# Supplementary Note: Sequence Variants of a Minibinder against the DUF6471 Domain-Containing Protein

The target is the DUF6471 domain-containing protein from Pseudomonadota.

Target sequence: MTEQTTVLDDAYWKGYVRGLLKAEIARRNISYVEISERLAAQGIHESPQNISNKIARGTFGAIFMVQVLRVIGCEELNVK

Starting design, an 82-residue minibinder: SEEERRIARRLGFSSLAEAREVASGPDLAAVRALANRIRELAERLGSTQLLDDAEELAIPGLSRKDRLSIVNEAIDGLRRYQ

Computed backbone of the complex, before any changes:
Amino acid sequence: MTEQTTVLDDAYWKGYVRGLLKAEIARRNISYVEISERLAAQGIHESPQNISNKIARGTFGAIFMVQVLRVIGCEELNVK
Amino acid sequence: SEEERRIARRLGFSSLAEAREVASGPDLAAVRALANRIRELAERLGSTQLLDDAEELAIPGLSRKDRLSIVNEAIDGLRRYQ
């Protein structure tokens, strides 16, 4: 390995963003069923299973991330 | 079923089984073509969910399992446009 290793590689960032989203959901104790219902009220159709799978992969897009954060009432993220 | 054959045709396949085999298969050019097809459908239908699926599927280095999961999500999304 060179001295410019990929310590912050793709796997790291997938886990980082997955962890951010999971933490905000957990803090508010909102189920994926409820998230799915709130998204549907905004015209956004994602089953609870699809939400779970997308979050677990950590490769979801910014639109999905913001949509979920909005419906759970998250107004700020700390991305230290 | 007729619904499933219709969805498969929209994705460019004769069956959903074929679409899934391509998604989880070794031919990455075919996976990219499938991602492009989903993007075209997403734009035509105005679906942000399908667009996100297309962009996810286009990411290099996805596992077979993840590619299959993404394609199944896109198939689920397409059911709403029958």

All structures, contacts and outcomes below are computational predictions; none was measured in an experiment.

## The end of helix 5 and the outer face of helix 4

The first variant carried two mutations near the end of binder helix 5, D76→A and R80→P. In the starting design, R80 lay against target H45, while D76 made only marginal contact with target N50. The variant ranked worse, and the starting design remained the parent sequence. Neither new residue held a steady contact with the target. Both replacements are small and uncharged, which probably cost reach and polarity, but the two effects cannot be separated.

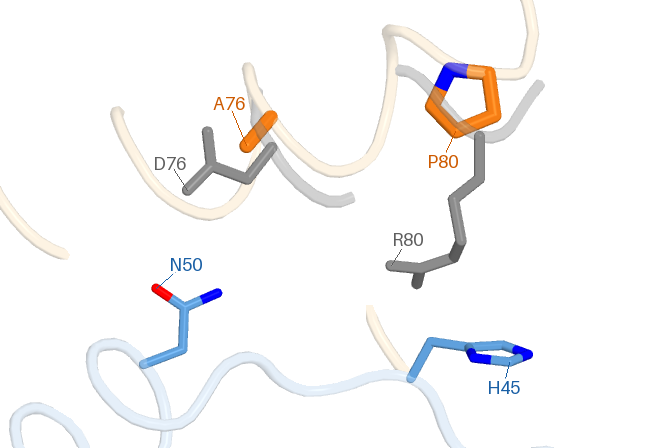
Close-up of R80→P and D76→A beside target residues H45 and N50, with old side chains in gray, new ones in orange and the target's residues in blue. Throughout, dashed lines are the polar contacts of just the one model drawn; only those that persist from model to model count as bonds in the text.

The next variant changed one residue on binder helix 4, Q49→Y. Q49 had rested against target E46. In the prediction the variant came out level with the parent sequence, so it was not carried forward. Y49 touched target E46, K54 and F64, and its side chain hydrogen-bonded to the backbone of N50. The contacts do not explain why this broader contact brought no gain.

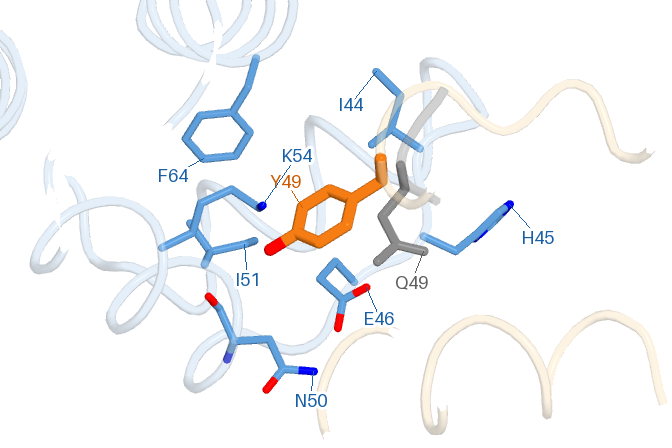
Close-up of Q49→Y with target residues I44, H45, E46, N50, I51, K54 and F64.

Two acidic residues of helix 4 were then changed together, D53→E and E56→V. D53 had formed a salt bridge with target K54; E56 had formed salt bridges with K54 and R57 and a hydrogen bond to T59. This variant underperformed the parent sequence in silico and was dropped. E53 kept its salt bridge with K54, though it also sat near the like-charged E46. V56 touched T59 and F60 but could not pair with the basic residues, a likely part of the loss, although neither mutation was tested alone here.

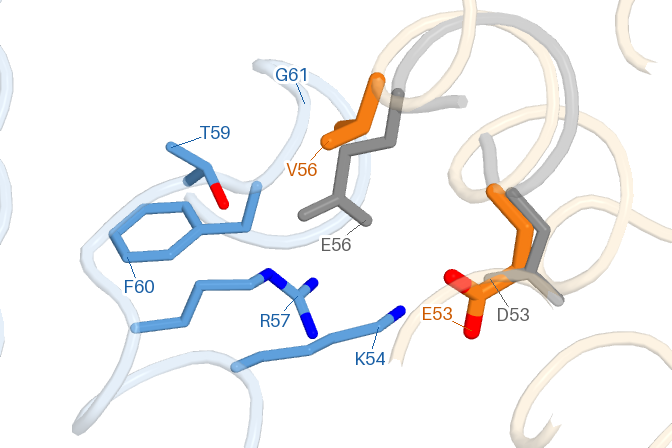
Close-up of E56→V and D53→E with target residues K54, R57, T59, F60 and G61.

Position 80 was revisited with R80→Y, starting from an arginine that lay against target H45. The variant ranked better and became the new parent sequence, so Y80 was carried forward. Y80 still contacted H45. Elsewhere, binder T48 gained a hydrogen bond to target Q67, and binder D52 came to rest on G61. An aromatic ring may simply suit the histidine better than a flexible, charged side chain.

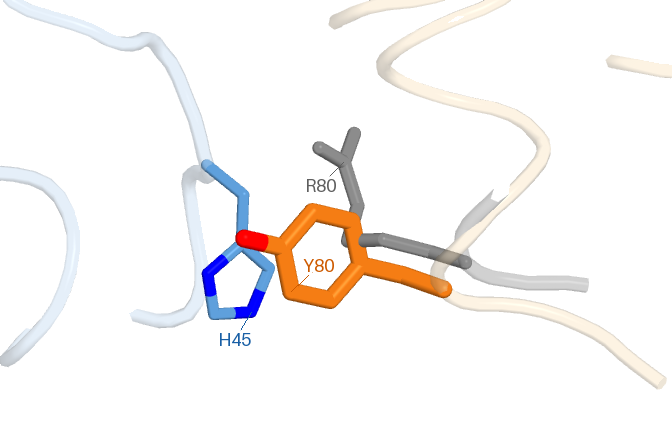
Close-up of R80→Y beside target residue H45.

Y80→N followed at the same position, replacing the tyrosine that now covered H45. It was predicted to bind more weakly than the parent sequence, and Y80 stayed. N80 still reached H45, but the packing of binder D52 on target G61 was lost. Asparagine is smaller and lacks an aromatic ring, which probably made for a poorer contact.

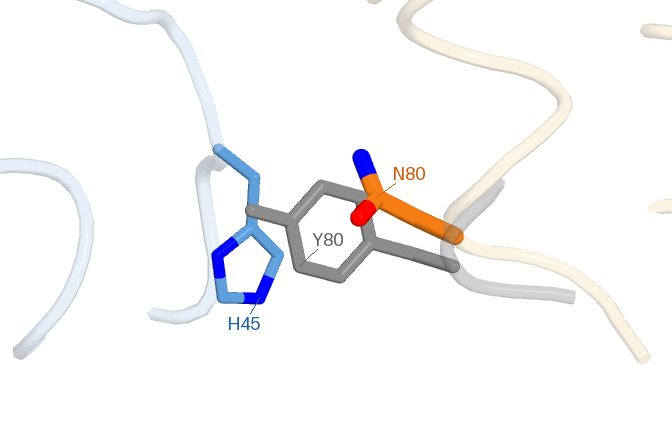
Close-up of Y80→N beside target residue H45.

## The middle of helix 5 and the acidic residues facing K54 and R57

E73→Y altered the middle of helix 5. E73 had packed on target N50 and K54 and formed salt bridges with K54 and R57. The variant ranked far worse and was discarded. The model gave no dependable placement for Y73, so its contacts cannot be described. Tyrosine carries no negative charge to offer the two basic residues, which may account for much of the damage.

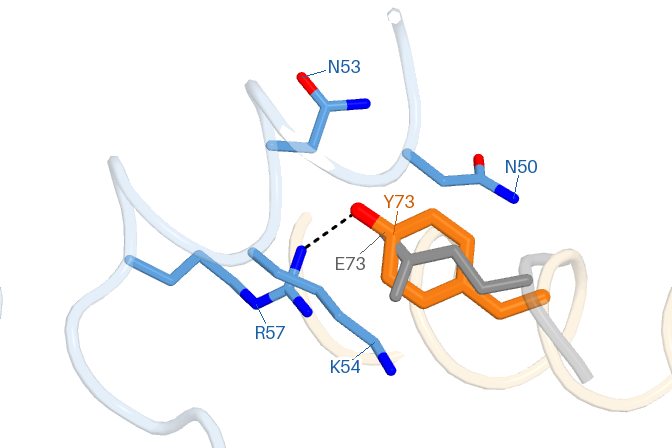
Close-up of E73→Y with target residues N50, N53, K54 and R57.

I70→D put an acid one helical turn earlier, where I70 had packed against target R57. Despite the nearby positive charge, the variant fell far behind the parent sequence in the prediction, and I70 was kept. Again the modelled pose was too uncertain to read contacts from. A plausible reason is that this spot relies on greasy bulk, which the short, charged aspartate lacks.

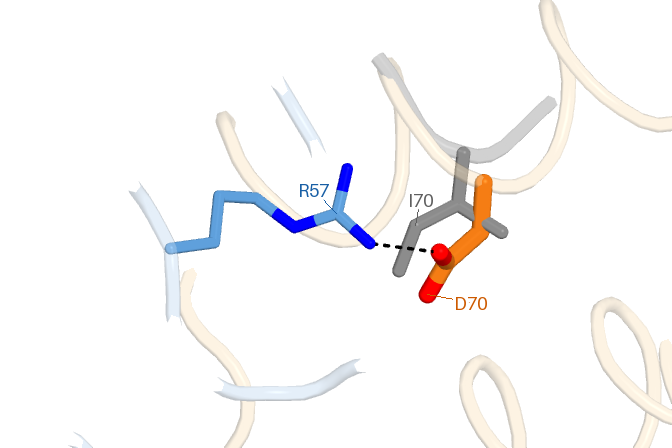
Close-up of I70→D beside target residue R57.

Next came a pair, D52→F on helix 4 and D66→E on helix 5. The side chain of D52 had hydrogen-bonded to the backbone of target G61 and F64, and D66 had packed on R57. Together the mutations were expected to hurt badly, and the parent sequence stood. No reliable pose emerged. Phenylalanine cannot make the hydrogen bonds of D52, a likely contributor, but the share due to D66→E is unknown.

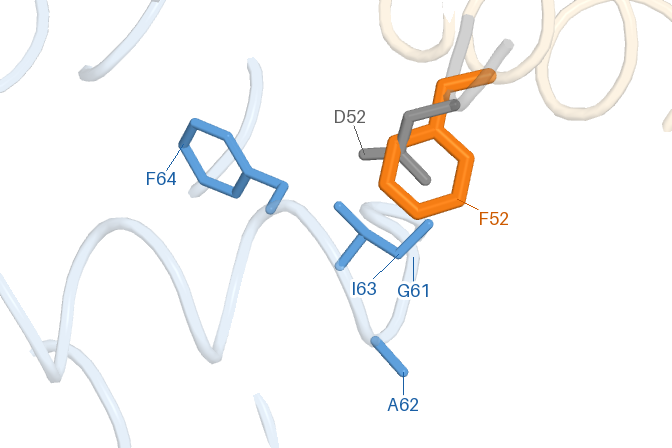
Close-up of D52→F with target residues G61, A62, I63 and F64.

D53→N and E73→S were combined in the following variant, removing two acids that had both formed salt bridges with target K54, E73 also pairing with R57. The result ranked worse and was set aside. N53 made only fleeting contact with K54 and R57, while S73 hydrogen-bonded to N50 and R57. Binder D52 picked up a salt bridge with K54 but lost its packing on G61. The likeliest cost was the missing negative charge, though the pair leaves each contribution unresolved.

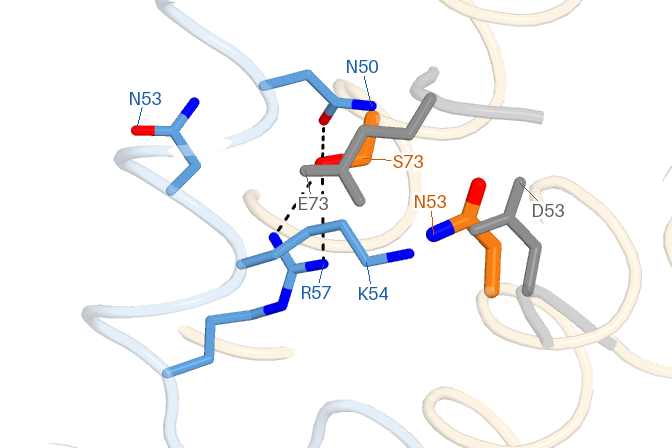
Close-up of E73→S and D53→N with target residues N50, N53, K54 and R57.

E56→L tested helix 4 alone. In the parent sequence, E56 held a salt bridge with target R57 and both packed on and hydrogen-bonded to T59. The variant was predicted to bind much more weakly, so E56 was retained. The model found no trustworthy pose for L56. Leucine can fill space but can neither pair with an arginine nor hydrogen-bond through its side chain, which fits the large drop.

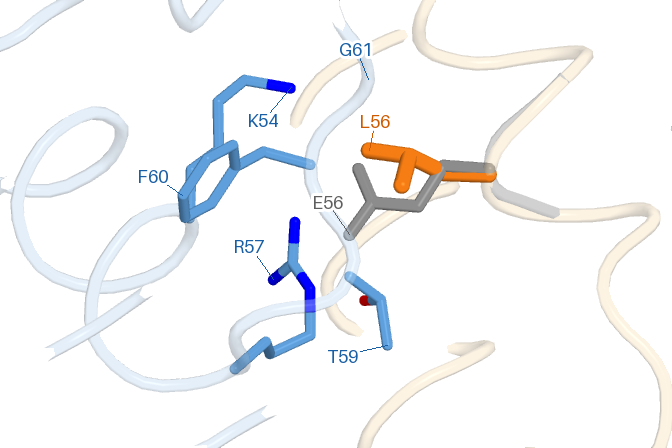
Close-up of E56→L, laid onto the earlier design's pose, with target residues K54, R57, T59, F60 and G61.

E73→Q kept nearly the same size and shape while removing the charge that had bridged target K54 and R57. This variant came out behind the parent sequence and was not adopted. Q73 still packed on N50 and K54 and hydrogen-bonded to R57, but both salt bridges were gone. Because this was a single, conservative mutation, it points to the negative charge itself as the feature that mattered.

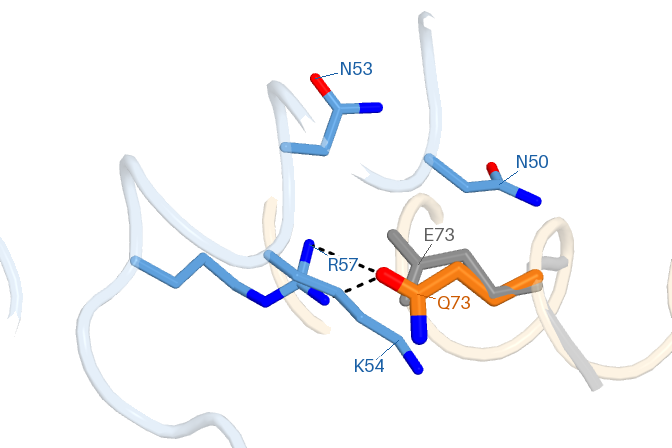
Close-up of E73→Q with target residues N50, N53, K54 and R57.

## The C-terminus, the loop and the helix 4 residues beside them

Y80→A and Y81→R changed neighbours at the C-terminus. Y80 had lain on target H45, whereas Y81 had no steady partner. The variant underperformed in silico, leaving the parent sequence in place. Neither A80 nor R81 settled on the target, and D52 lost its packing on G61. Loss of the aromatic contact at position 80 is the likelier cause, but Y81→R was not tested by itself.

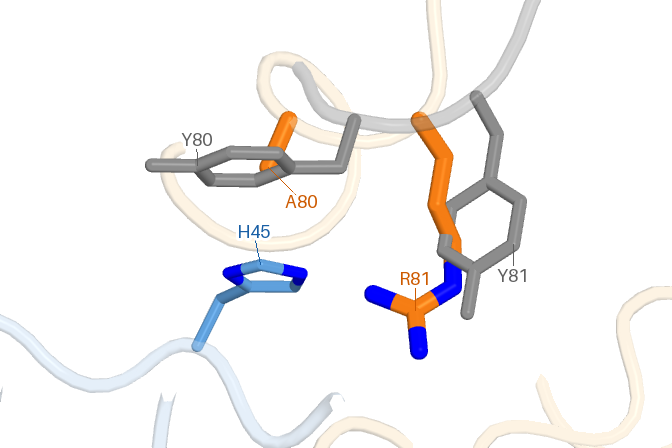
Close-up of Y80→A and Y81→R beside target residue H45.

D52→P was paired with Y80→N, disturbing both the hydrogen bonds from D52 to the backbone of target G61 and F64 and the ring on H45. The outcome was a far worse ranking, and neither mutation was kept. P52 only grazed I63, and N80 only grazed H45. Y80→N alone had been less harmful, so D52→P probably added to the loss: proline has no side-chain hydrogen-bonding group and fits poorly within a helix.

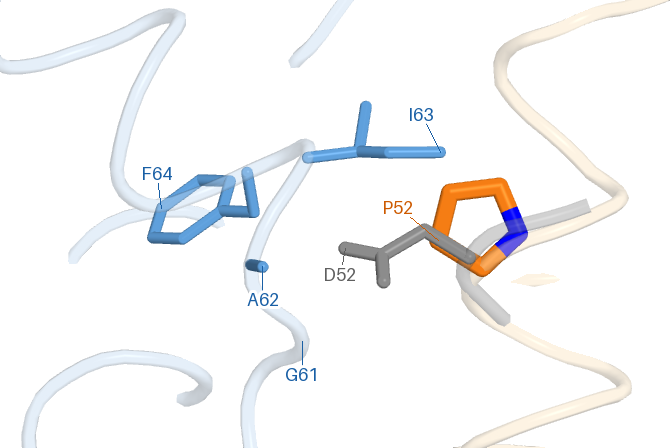
Close-up of D52→P with target residues G61, A62, I63 and F64.

In the loop between helices 4 and 5, I59→Q and L62→R were introduced together. I59 had packed on target T59, which L62 only skimmed. The variant ranked worse and was rejected. Q59 kept its contact with T59, and R62 hydrogen-bonded to the same residue but sat close to target R57. That repulsion between like charges may have outweighed the new bond, although Q59 could also have contributed.

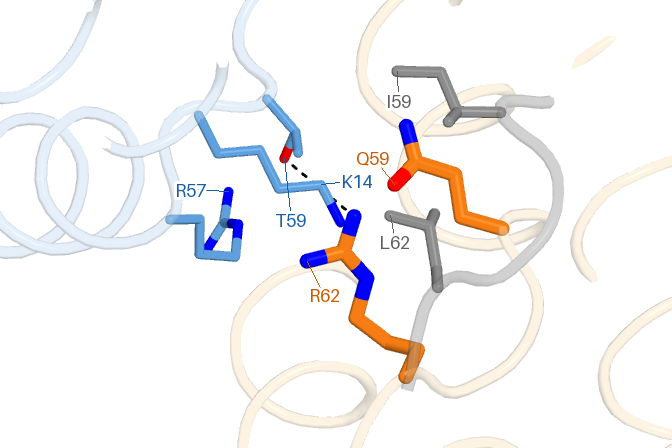
Close-up of L62→R and I59→Q with target residues K14, R57 and T59.

E56→F returned to the helix 4 glutamate that bridged target R57 and hydrogen-bonded to T59. It fell far behind the parent sequence in the prediction, and E56 remained. No dependable pose was available for F56. Like leucine before it, phenylalanine offers no charge for R57, and its bulk may also have fitted badly.

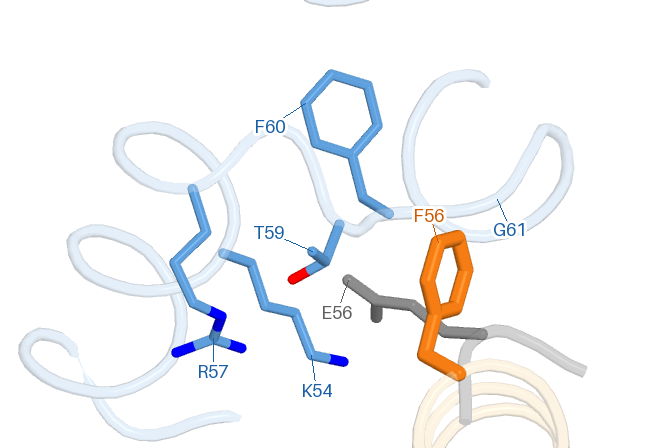
Close-up of E56→F with target residues K54, R57, T59, F60 and G61.

## The start of helix 4, beside E46

Q49→N and Y80→A were made together, replacing residues that had packed on target E46 and H45 respectively. The variant was expected to hurt binding severely and was abandoned. N49 still touched E46, and its side chain hydrogen-bonded to the backbone of H45, but A80 reached nothing steadily. The lost tyrosine ring probably mattered; how much the shorter N49 added remains open.

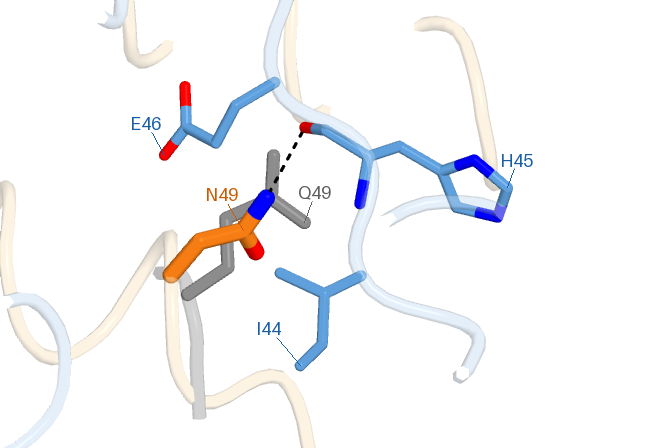
Close-up of Q49→N with target residues I44, H45 and E46.

Q49→K was then combined with I59→S. Q49 had packed on target E46 and I59 on target T59. This variant outperformed the parent sequence in silico and replaced it, carrying K49 and S59 forward. K49 kept the contact with E46 and added a salt bridge to it, despite lying near the like-charged K54. S59 had no steady contact. The new charge pairing is the more probable source of the gain, but the two mutations were not separated.

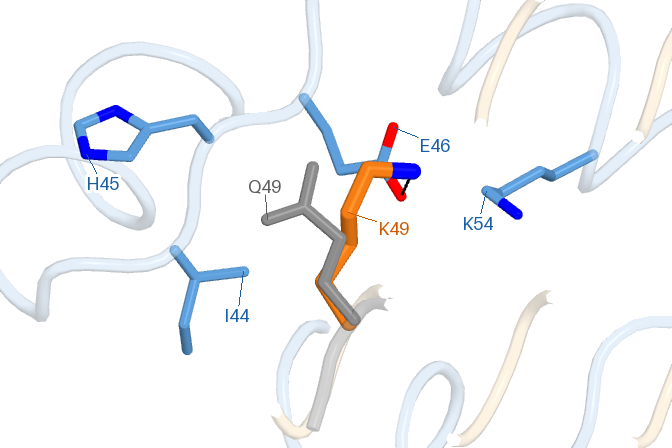
Close-up of Q49→K with target residues I44, H45, E46 and K54.

K49→Q and D53→A were tried on this new parent, removing the salt bridges of K49 with target E46 and of D53 with target K54. The variant ranked far worse, and both original residues stayed. Q49 hydrogen-bonded to E46 and to the backbone of H45, while A53 made no steady contact. Losing two charge pairs at once is a reasonable explanation, with the individual shares unknown.

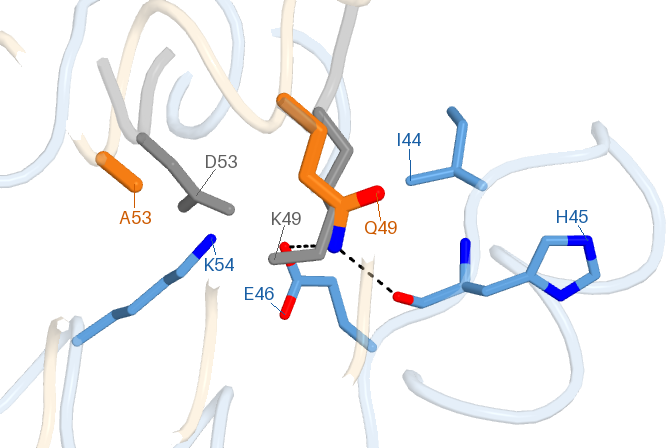
Close-up of K49→Q and D53→A with target residues I44, H45, E46 and K54.

K49→E reversed the charge at the residue bridging target E46. It was predicted to bind far more weakly, so K49 was kept. E49 packed on I44, H45 and E46 and hydrogen-bonded to the backbone of H45, yet this did not rescue it. The probable reason is repulsion between two negative side chains, E49 and E46.

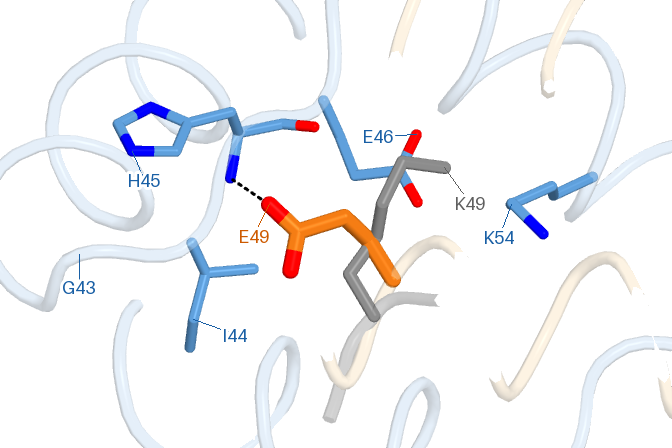
Close-up of K49→E with target residues G43, I44, H45, E46 and K54.

The best design overall therefore carried Q49→K, I59→S and R80→Y, and was predicted to bind far more tightly than the starting design.

Final design: SEEERRIARRLGFSSLAEAREVASGPDLAAVRALANRIRELAERLGSTKLLDDAEELASPGLSRKDRLSIVNEAIDGLRYYQ

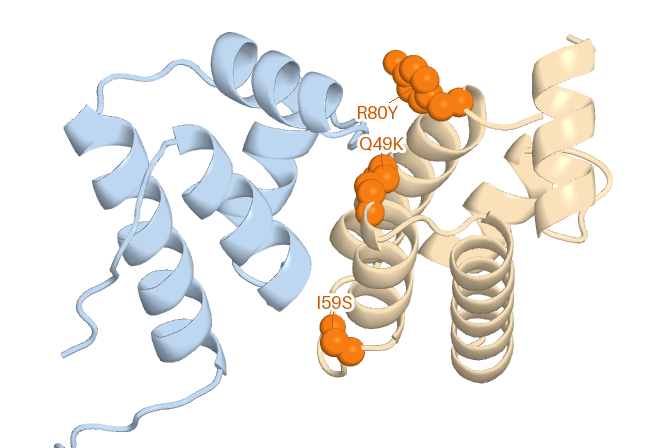
The whole final complex, with the target in pale blue, the binder in pale orange and the side chains that differ from the start as orange spheres.

## What this target wants from a binder

The predictions favored a binder whose charges mirror those of the target. Facing K54 and R57, positions 56 and 73 called for glutamate: every replacement tried there lost ground, and the single mutation E73→Q suggests that polarity without charge is not enough. An acid at position 53 also appears useful, though it was only ever changed alongside another residue.

Beside E46, position 49 favored lysine. Glutamate there was strongly disfavored, and tyrosine gave no advantage over glutamine. The benefit of lysine was seen only together with I59→S, which at least indicates that I59 was dispensable in that setting.

Next to H45, position 80 favored tyrosine over arginine and asparagine, and the paired variants with alanine or proline agree. Position 70 needed a hydrophobic side chain against R57, not an acid. Position 52 seems to need aspartate for its hydrogen bonds to the target backbone, though phenylalanine and proline were each tested only in pairs.

What to avoid, on these predictions, is hydrophobic replacement of the acids facing K54 and R57, negative charge beside E46, and loss of the aromatic ring at H45. Added positive charge near R57 is also doubtful, with L62→R as the only, paired, evidence. More contacts did not guarantee a better ranking; matching charge and side-chain character to each target residue was the more consistent guide.